# Side-chain changes in a minibinder for a ferric uptake regulation protein

The target was the ferric uptake regulation protein from Oscillospiraceae.

Target sequence: MEDSKGRLKSCGLKNTRQRREIIGILEQSGRPVSAEGIFFGLREQGETVSLSTVYRVLELLIEKKAVRRLSTVEECGALFELDDKHRHYLVCLGCHRMFPLDDCPLKSYEKELTDKTGFDVTGHSLEIYGYCRDCRGKRKG

Starting binder sequence: GEVKLFYEPKDKILYILFMEEKDGGFAQINVAVDLSKKGLSKKEVKKLMKKIRKAVKNAPPQEVKKIVKRIVQ

In silico complex, binder last:
Amino acid sequence: MEDSKGRLKSCGLKNTRQRREIIGILEQSGRPVSAEGIFFGLREQGETVSLSTVYRVLELLIEKKAVRRLSTVEECGALFELDDKHRHYLVCLGCHRMFPLDDCPLKSYEKELTDKTGFDVTGHSLEIYGYCRDCRGKRKG
Amino acid sequence: GEVKLFYEPKDKILYILFMEEKDGGFAQINVAVDLSKKGLSKKEVKKLMKKIRKAVKNAPPQEVKKIVKRIVQ
């Protein structure tokens, strides 16, 4: 089971209700979510968890590598997503939309680095910045 | 886009979440507005929330924060 209970156990965390529910919101979203977005999702489920509690749980989940933080553009603030597979985005500097990439372009390169250097690669971060189709046409050259 | 609002009366902070999916991409804009110095009643806060929702619902994501600030200021 790759549910929230299994994720908590695999990172060495006790299975509290608050931790399960926050991971559940992230699982259902399938995309990065702000702390506010998680808070709103919990309230829609009838939970009365405070925003400060959401931040506290997220900080713990990040420390245990169950969740990762994305800070793409200042206007969006911090976003959070499950740290269970390689996820990368094109980030539009015009409209702030994020577009998922289908594949991780660093997957084979990380293997090459490990093979050639002996470095124990434990992760990477990659976001690619530019202008989407709508915004690139508005950038008069 | 989709707009959610929550007013925290203890801190008198209004939280606004704007979400939009378009052309395979998504945007999420978060704005926190401190209303503690405005002296607003609960009814006035609800009216403000309705005004903000109407103003940002069809706004492009890059304009949302500016629109909220103008309405509140």
């Amino acid at each position: 089971m790759e549910d929230s209970k299994g994720r908590l156990k695999s990172c060495g965390l006790k299975n509290t209700r608050q931790r399960r529910e926050i991971i559940g919101i992230l699982e259902q979203s399938g995309r990065p979510v702000s702390a506010e977005g998680i808070f709103f999702g919990l309230r829609e489920q009838g939970e009365t968890v405070s925003l400060s509690t959401v931040y506290r749980v997220l900080e713990l989940l990040i420390e245990k590598k169950a969740v990762r933080r994305l800070s793409t553009v200042e206007e969006c603030g911090a976003l959070f997503e499950l740290d269970d597979k390689h996820r990368h985005y094109l980030v539009c500097l015009g409209c702030h939309r994020m577009f998922p990439l289908d594949d991780c372009p660093l997957k084979s390169y990380e293997k090459e680095l490990t093979d050639k250097t002996g470095f124990d690669v434990t992760g990477h971060s990659l976001e690619i910045y530019g202008y989407c189709r709508d915004c690139r046409g508005k950038r008069k050259g | 886009g989709e707009v959610k609002l929550f007013y925290e009366p203890k801190d008198k902070i209004l939280y606004i979440l704007f979400m939009e999916e378009k052309d395979g991409g998504f945007a999420q804009i978060n704005v926190a507005v401190d209303l503690s110095k405005k002296g607003l009643s609960k009814k006035e806060v609800k009216k403000l929330m309705k005004k903000i929702r109407k103003a940002v619902k069809n706004a492009p994501p890059q304009e949302v924060k500016k629109i909220v600030k103008r309405i509140v200021q």

Every structure and binding outcome described here was predicted by computation, not measured.

## 1. Glu21Arg and Ala27Trp

When Glu21Arg and Ala27Trp were introduced into the starting design, the first template, predicted binding was greatly weakened. In the binder's second strand, a salt bridge from Glu21 to target Arg31 gave way to a pairing of like charges. In the third strand, Trp27 lay against target Arg97 as alanine had, but binder Gln62 lost contact with target Gly94 and Cys95. Repulsion, bulk or both may have been responsible, and the template was kept.

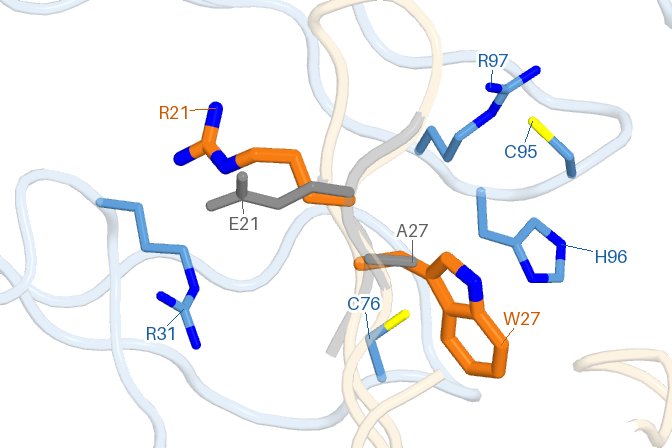
Ala27Trp and Glu21Arg with target Arg31, His96 and Arg97; old side chains are gray, new ones orange and target residues blue. Throughout, dashed lines are the polar contacts of just the one model drawn; the discussion ignores those that don't recur across predictions.

## 2. Lys4Val and Leu17Lys

The interaction made by the Lys4Val and Leu17Lys candidate was predicted to be far weaker than the template's. Lys4, in the binder's first strand, had rested on target Phe40 and formed a salt bridge with Glu44; valine lost the bridge and hardly reached the ring. Lys17, in the second strand, still met target Phe40 and added Gly37, but brought a charge where leucine had offered a nonpolar surface. Either change could have spoiled the fit around this helix.

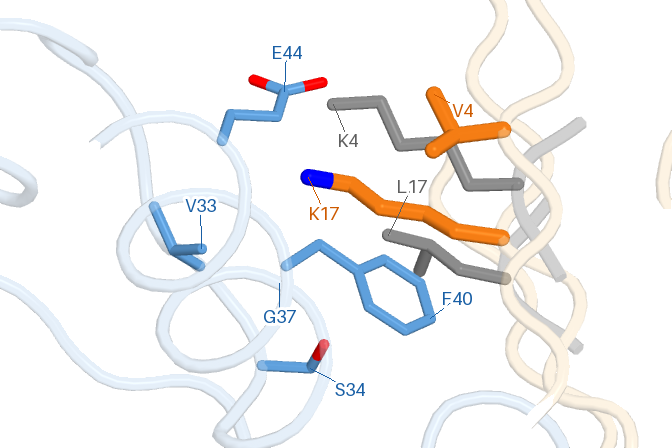
Leu17Lys and Lys4Val with target Gly37, Phe40 and Glu44.

## 3. Phe6Tyr and Tyr15Trp

The candidate carrying Phe6Tyr and Tyr15Trp showed essentially unchanged predicted binding. Tyr6, in the first strand, kept phenylalanine's contacts with target Phe39, Phe40 and Arg43. Trp15, in the second, extended from target Leu51 to Glu36 and Phe40, while binder Gln28 and Asn30 each lost a hydrogen bond to the target backbone. The larger rings appeared to be tolerated without net benefit, and the template stood.

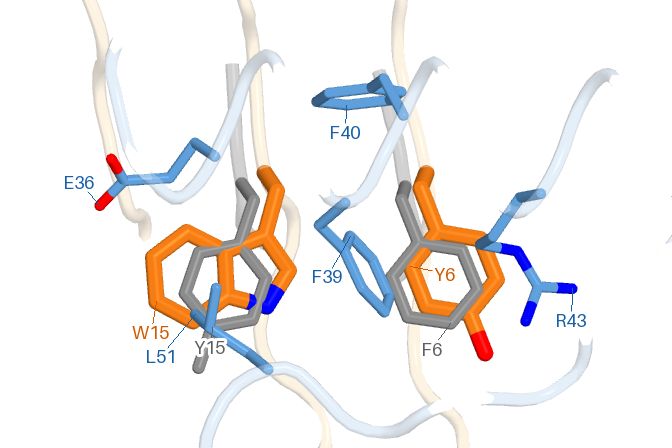
Phe6Tyr and Tyr15Trp with target Glu36, Phe39, Phe40, Arg43 and Leu51.

## 4. Gln28Leu

Given Gln28Leu, the model expected binding to be about the same. Gln28, in the binder's third strand, had hydrogen-bonded to the backbone of target Pro32 and Ser34 and to the Ser34 side chain. Leucine, unable to make those bonds, settled against target Arg31 and Leu79. Nonpolar contact, together with a new salt bridge from binder Glu8 to target Arg43, may have offset the losses. The change was not retained.

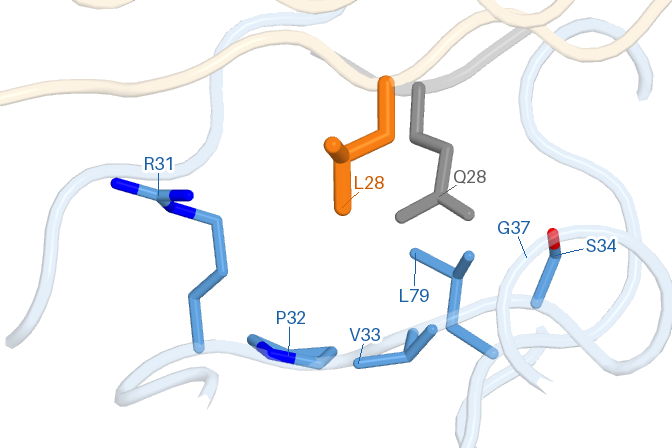
Gln28Leu with target Arg31, Pro32, Ser34 and Leu79.

## 5. Glu21Pro and Ala27Phe

For Glu21Pro with Ala27Phe, the prediction flagged a large loss of affinity. Pro21 gave up the salt bridge to target Arg31, and Phe27 lay against target Cys76 and His96 instead of Arg97. Proline may have disturbed the binder's strand, but this was also a second setback involving a large ring at position 27, which suggested limited room there.

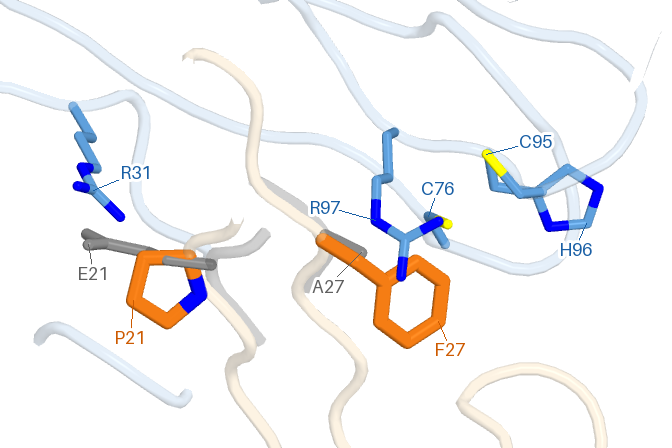
Ala27Phe and Glu21Pro with target Arg31, Cys76, His96 and Arg97.

## 6. Asn30Phe

Engineered into the template, Asn30Phe loosened predicted binding. Asn30, in the third strand, had hydrogen-bonded to target Ser34 and the backbone of Cys76 while touching Glu36. Phenylalanine kept only the Glu36 contact, and binder Tyr15 left target Leu51. A bulky ring seemed to suit this polar site poorly, offering little in exchange for the bonds it removed.

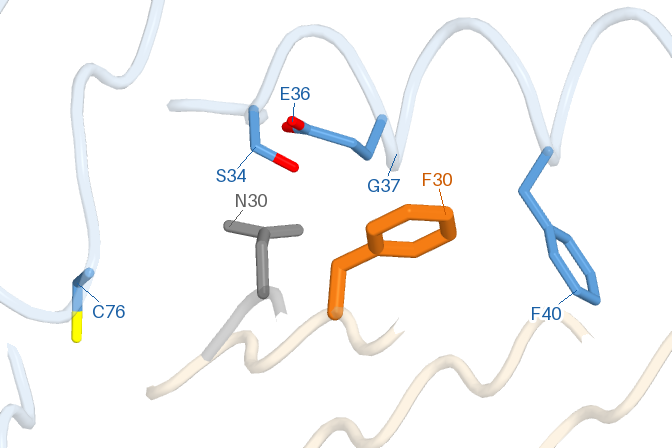
Asn30Phe with target Ser34, Glu36 and Cys76.

## 7. Lys22Asp and Phe26Ile

When Lys22Asp and Phe26Ile entered the template, predicted binding was weakened. Binder position 22, in the second strand, faced opposite charges on the target: lysine had paired with Asp134 beside Arg97, whereas aspartate paired with Arg97 beside Asp134. Ile26, in the third strand, kept the backbone hydrogen bond to target Met98 and contact with Arg31, but lost the ring's packing against Pro32, Tyr89 and Met98. The costs of the two changes could not be separated.

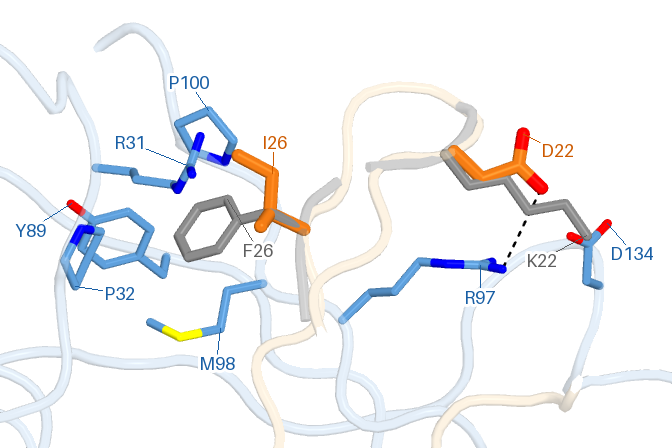
Phe26Ile and Lys22Asp with target Arg31, Pro32, Tyr89, Arg97, Met98 and Asp134.

## 8. Phe6His and Phe26Leu

The interaction made by the Phe6His and Phe26Leu candidate gained predicted strength over the template. His6 preserved the contacts with target Phe39, Phe40 and Arg43 and added a hydrogen bond to Arg43. Leu26 covered less of the target than phenylalanine but held the backbone bond to Met98, and the backbone of binder Gly24 gained a bond to target Arg31. The new hydrogen bonds may have helped, although neither change could be credited alone. This candidate became the template.

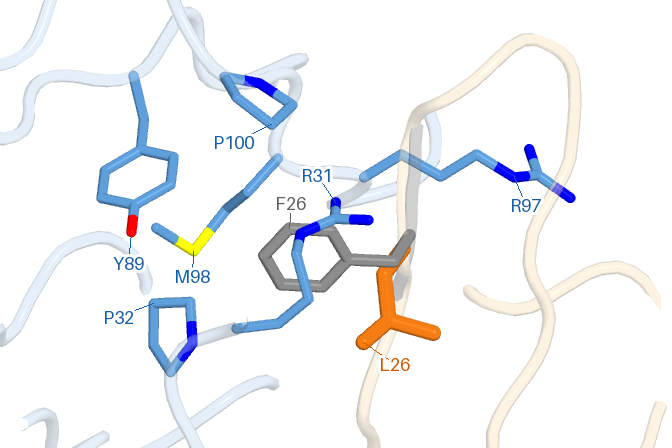
Phe26Leu with target Arg31, Pro32, Tyr89 and Met98.

## 9. Asp23His and Gln28Ile

The Asp23His and Gln28Ile candidate showed poorer predicted binding. In a binder loop, His23 replaced a like-charge encounter with target Asp134 by a hydrogen bond, ordinarily a favorable exchange. However, Ile28 traded the bonds to the backbone of target Pro32 and Ser34 for contact with Leu79, and binder Gly24 lost its bond to target Arg31. Since leucine had been tolerated at position 28, isoleucine's branching near the backbone, or the loop change, may have mattered more than polarity.

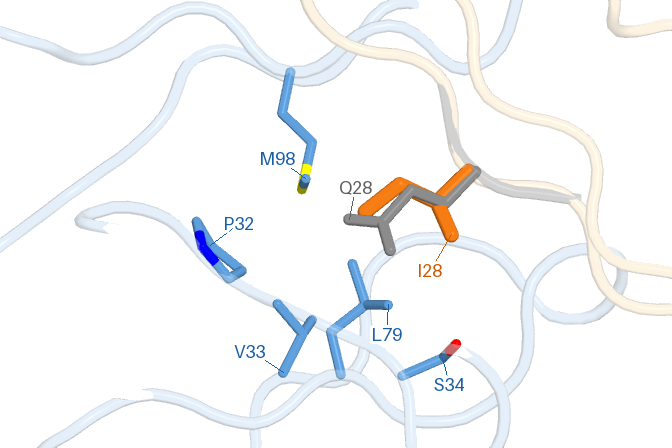
Gln28Ile with target Pro32, Ser34 and Leu79.

## 10. Leu5Met and Gly25Glu

Given Leu5Met and Gly25Glu, the model expected sharply diminished binding. Binder position 5 only grazed target Phe40 with either side chain. Glu25, in the third strand, pressed against target Arg97 and Phe99, which glycine had merely brushed, and neighboring binder Leu26 lost its backbone bond to target Met98. A side chain at position 25 probably obstructed the close approach of the two backbones, though it was not tested alone.

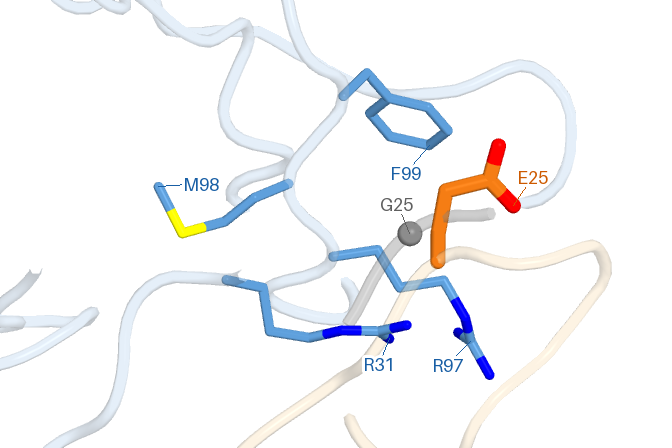
Gly25Glu with target Arg97, Met98 and Phe99.

## 11. Leu5Gln and His6Tyr

For Leu5Gln with His6Tyr, the prediction indicated little effect on affinity. Binder position 5 stayed at the fringe of the interface. Tyr6 lost histidine's hydrogen bond to target Arg43 but still lay against Phe39, Phe40 and Arg43. A ring at this position therefore seemed sufficient without that bond, and the template was kept.

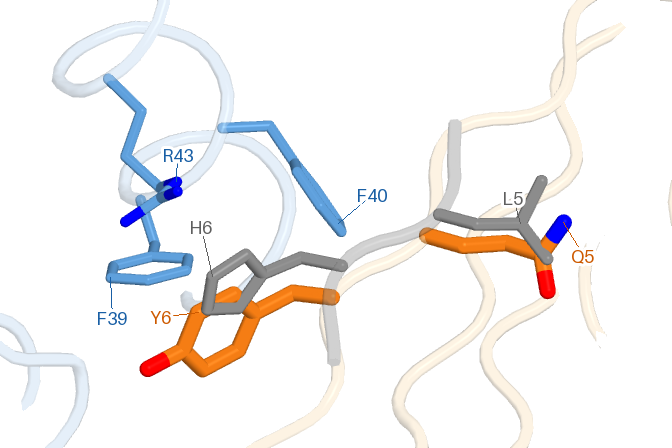
His6Tyr and Leu5Gln with target Phe39, Phe40 and Arg43.

## 12. Asn30Pro

Engineered into the template, Asn30Pro tightened predicted binding. Proline gave up the hydrogen bond to target Ser34, kept contact with Glu36 and added packing against Cys76. Its compact ring may have fitted where phenylalanine had not, and its restricted backbone may have steadied the binder's third strand. Made alone, the change accounted for the gain and was carried into the new template.

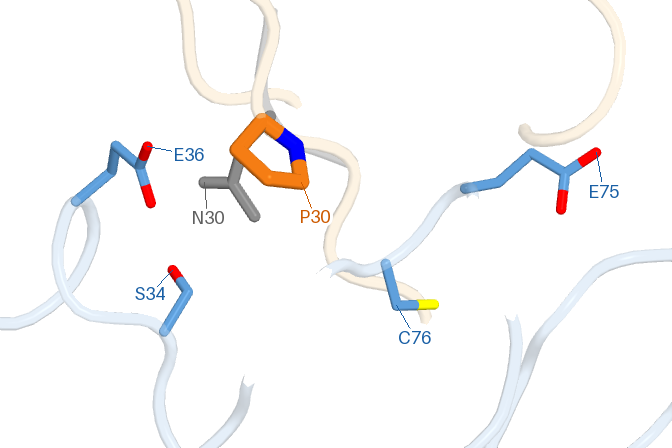
Asn30Pro with target Ser34, Glu36 and Cys76.

## 13. Glu21Asn and Lys65Arg

When Glu21Asn and Lys65Arg were introduced, predicted binding was left essentially unchanged. Asn21 lost the salt bridge to target Arg31, suggesting that this bridge contributed little. Arg65, in the binder's second helix, reproduced lysine's packing against target Glu75 and the hydrogen bond to its backbone, as suited another long, basic side chain. Neither change was retained.

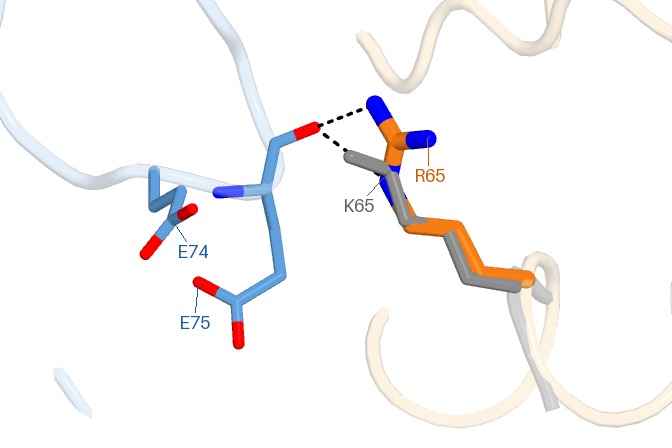
Lys65Arg with target Glu74 and Glu75.

## 14. Gln28Leu and Gln62Leu

The interaction made by the Gln28Leu and Gln62Leu candidate was predicted to fall far below the template's in strength. Leu28 exchanged the bonds to the target backbone for contact with Val33. In the second helix, Leu62 lost glutamine's packing against target Gly94 and Cys95, and adjacent binder Pro61 left target Arg97. The earlier tolerance of Gln28Leu pointed toward position 62, although that test had used a different template.

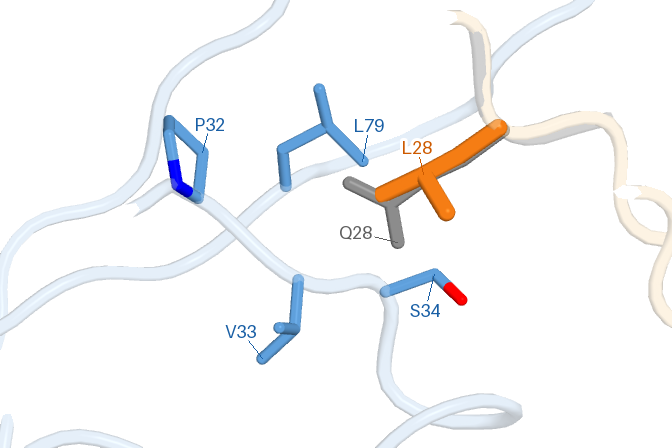
Gln28Leu with target Pro32, Val33 and Ser34.

## 15. Leu26Phe

The Leu26Phe candidate showed about the same predicted binding as the template. The restored ring regained target Pro32, Tyr89 and Met98, but binder Gly24 lost its bond to target Arg31, and binder Lys22 again brought its charge near target Arg97. These effects may have cancelled. The backbone bond to target Met98 persisted, and leucine stayed in the template.

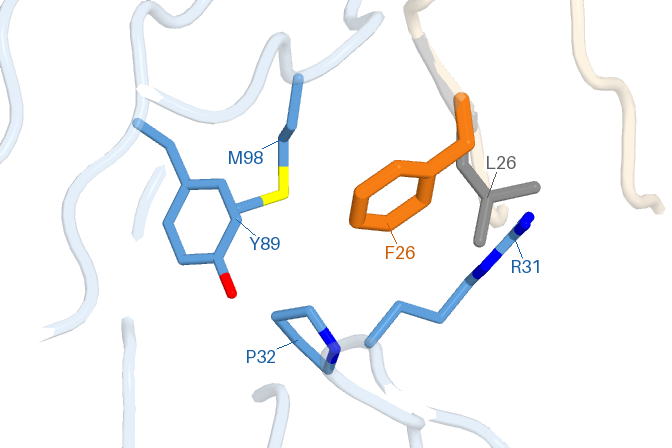
Leu26Phe with target Arg31, Pro32, Tyr89 and Met98.

## 16. Ile16Met and Ala32His

Given Ile16Met and Ala32His, the model expected improved binding. Neither original binder residue had made steady contact with the target. Met16, in the second strand, only skimmed target Phe40, but His32, in the third, lay against target Glu36 and hydrogen-bonded to it; binder Leu17 also gained contact with that glutamate. A hydrogen-bond donor suited the acidic side chain, making His32 the likelier, though unproven, source of the gain. Both changes entered the template.

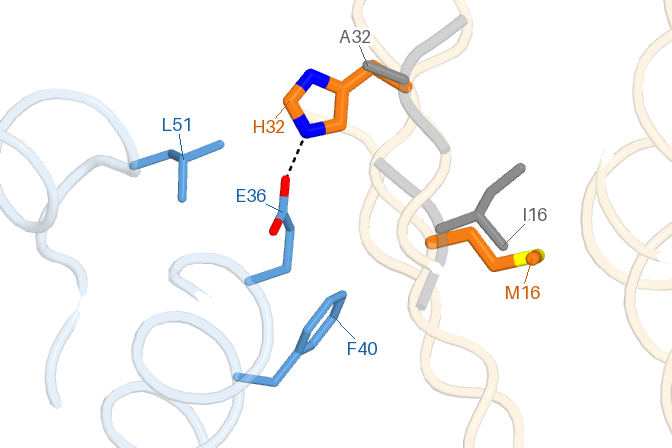
Ala32His and Ile16Met with target Glu36 and Phe40.

## 17. Leu26Phe in the updated template

For Leu26Phe in this template, the prediction indicated no appreciable shift in affinity. The ring added contacts with target Pro32, Tyr89, Met98 and now Pro100, while binder Gly24 again lost its bond to target Arg31. Broader coverage once more brought no net advantage, and leucine was kept.

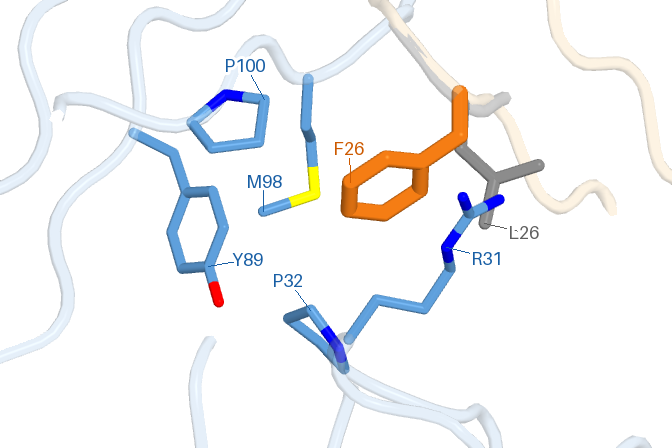
Leu26Phe with target Arg31, Pro32, Tyr89, Met98 and Pro100.

## 18. Ala27Trp and Gln28Ile

Engineered together into the template, Ala27Trp and Gln28Ile greatly loosened predicted binding. Trp27 added packing and a hydrogen bond to the backbone of target Cys95, while Ile28 again traded hydrogen bonds for contact with target Leu79. The salt bridges from binder Glu20 to target Arg97 and from binder Lys22 to target Asp134 both disappeared. The indole may have crowded the region around Arg97, although isoleucine could have shared the cost.

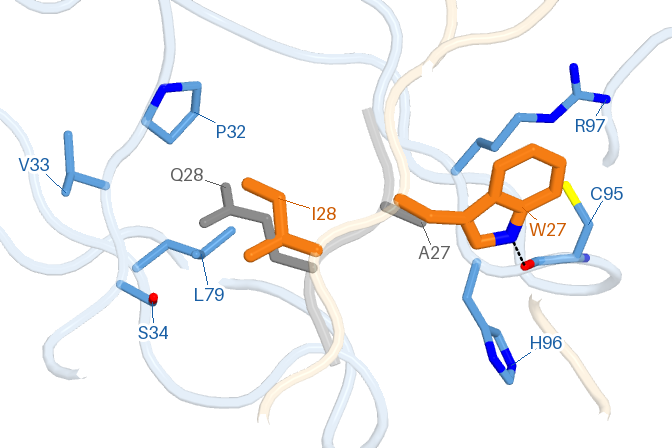
Gln28Ile and Ala27Trp with target Pro32, Ser34, Leu79, Cys95 and Arg97.

## 19. Glu21Tyr and Lys22Arg

When Glu21Tyr and Lys22Arg were introduced, predicted binding remained much the same. Tyr21 made only glancing contact with target Arg31, further evidence that the salt bridge there was dispensable. Arg22 preserved the bridge to target Asp134, though its charge lay near target Arg97. Either basic residue seemed to serve, and the template was unchanged.

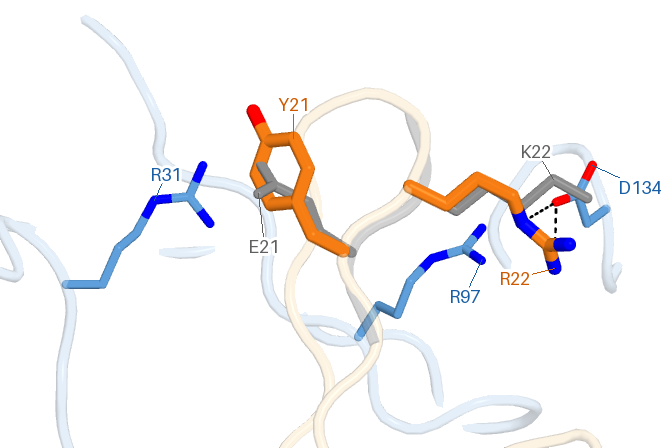
Lys22Arg and Glu21Tyr with target Arg31, Arg97 and Asp134.

## The final design and the target's preferences

The best design was candidate 16, which carried Phe6His, Ile16Met, Phe26Leu, Asn30Pro and Ala32His. It was predicted to bind far better than the starting design, and its interface was modelled with confidence.

Final binder sequence: GEVKLHYEPKDKILYMLFMEEKDGGLAQIPVHVDLSKKGLSKKEVKKLMKKIRKAVKNAPPQEVKKIVKRIVQ

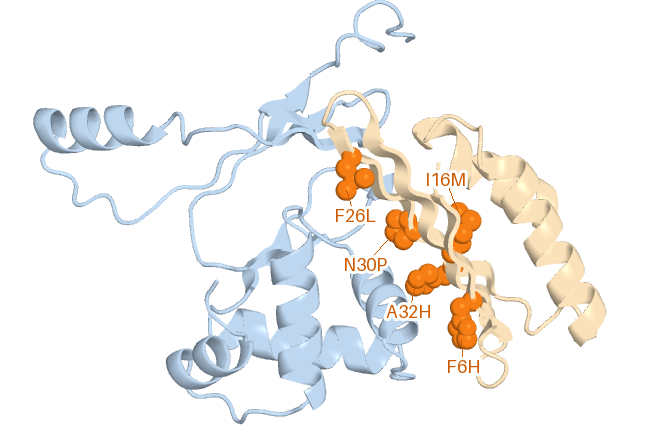
The final complex, with the target pale blue, the binder pale orange and side chains that differ from the start as orange spheres.

Against the target helix bearing Phe39, Phe40, Arg43 and Glu44, the predictions favored a ring at binder position 6, with Lys4 and nonpolar Leu17 left in place. Around target Glu36, they favored compact proline over bulky phenylalanine at binder position 30 and, less certainly, a hydrogen-bonding histidine at 32.

Along the target strand from His96 to Phe99, they favored keeping Gly25 and Ala27 small on either side of binder position 26, whose backbone bonded to target Met98 and whose side chain could be leucine or phenylalanine. The preferred supporting residues were lysine or arginine at binder positions 22 and 65, facing target Asp134 and Glu75 respectively, and glutamine at 28 and 62. Binder position 21 accepted neutral replacements.

On the evidence of paired changes, the predictions favored avoiding large rings at binder position 27, glutamate at 25, aspartate at 22, isoleucine at 28 and leucine at 62. Overall, they favored side chains that fitted the available space and left the backbone pairing intact over those that simply touched more of the target.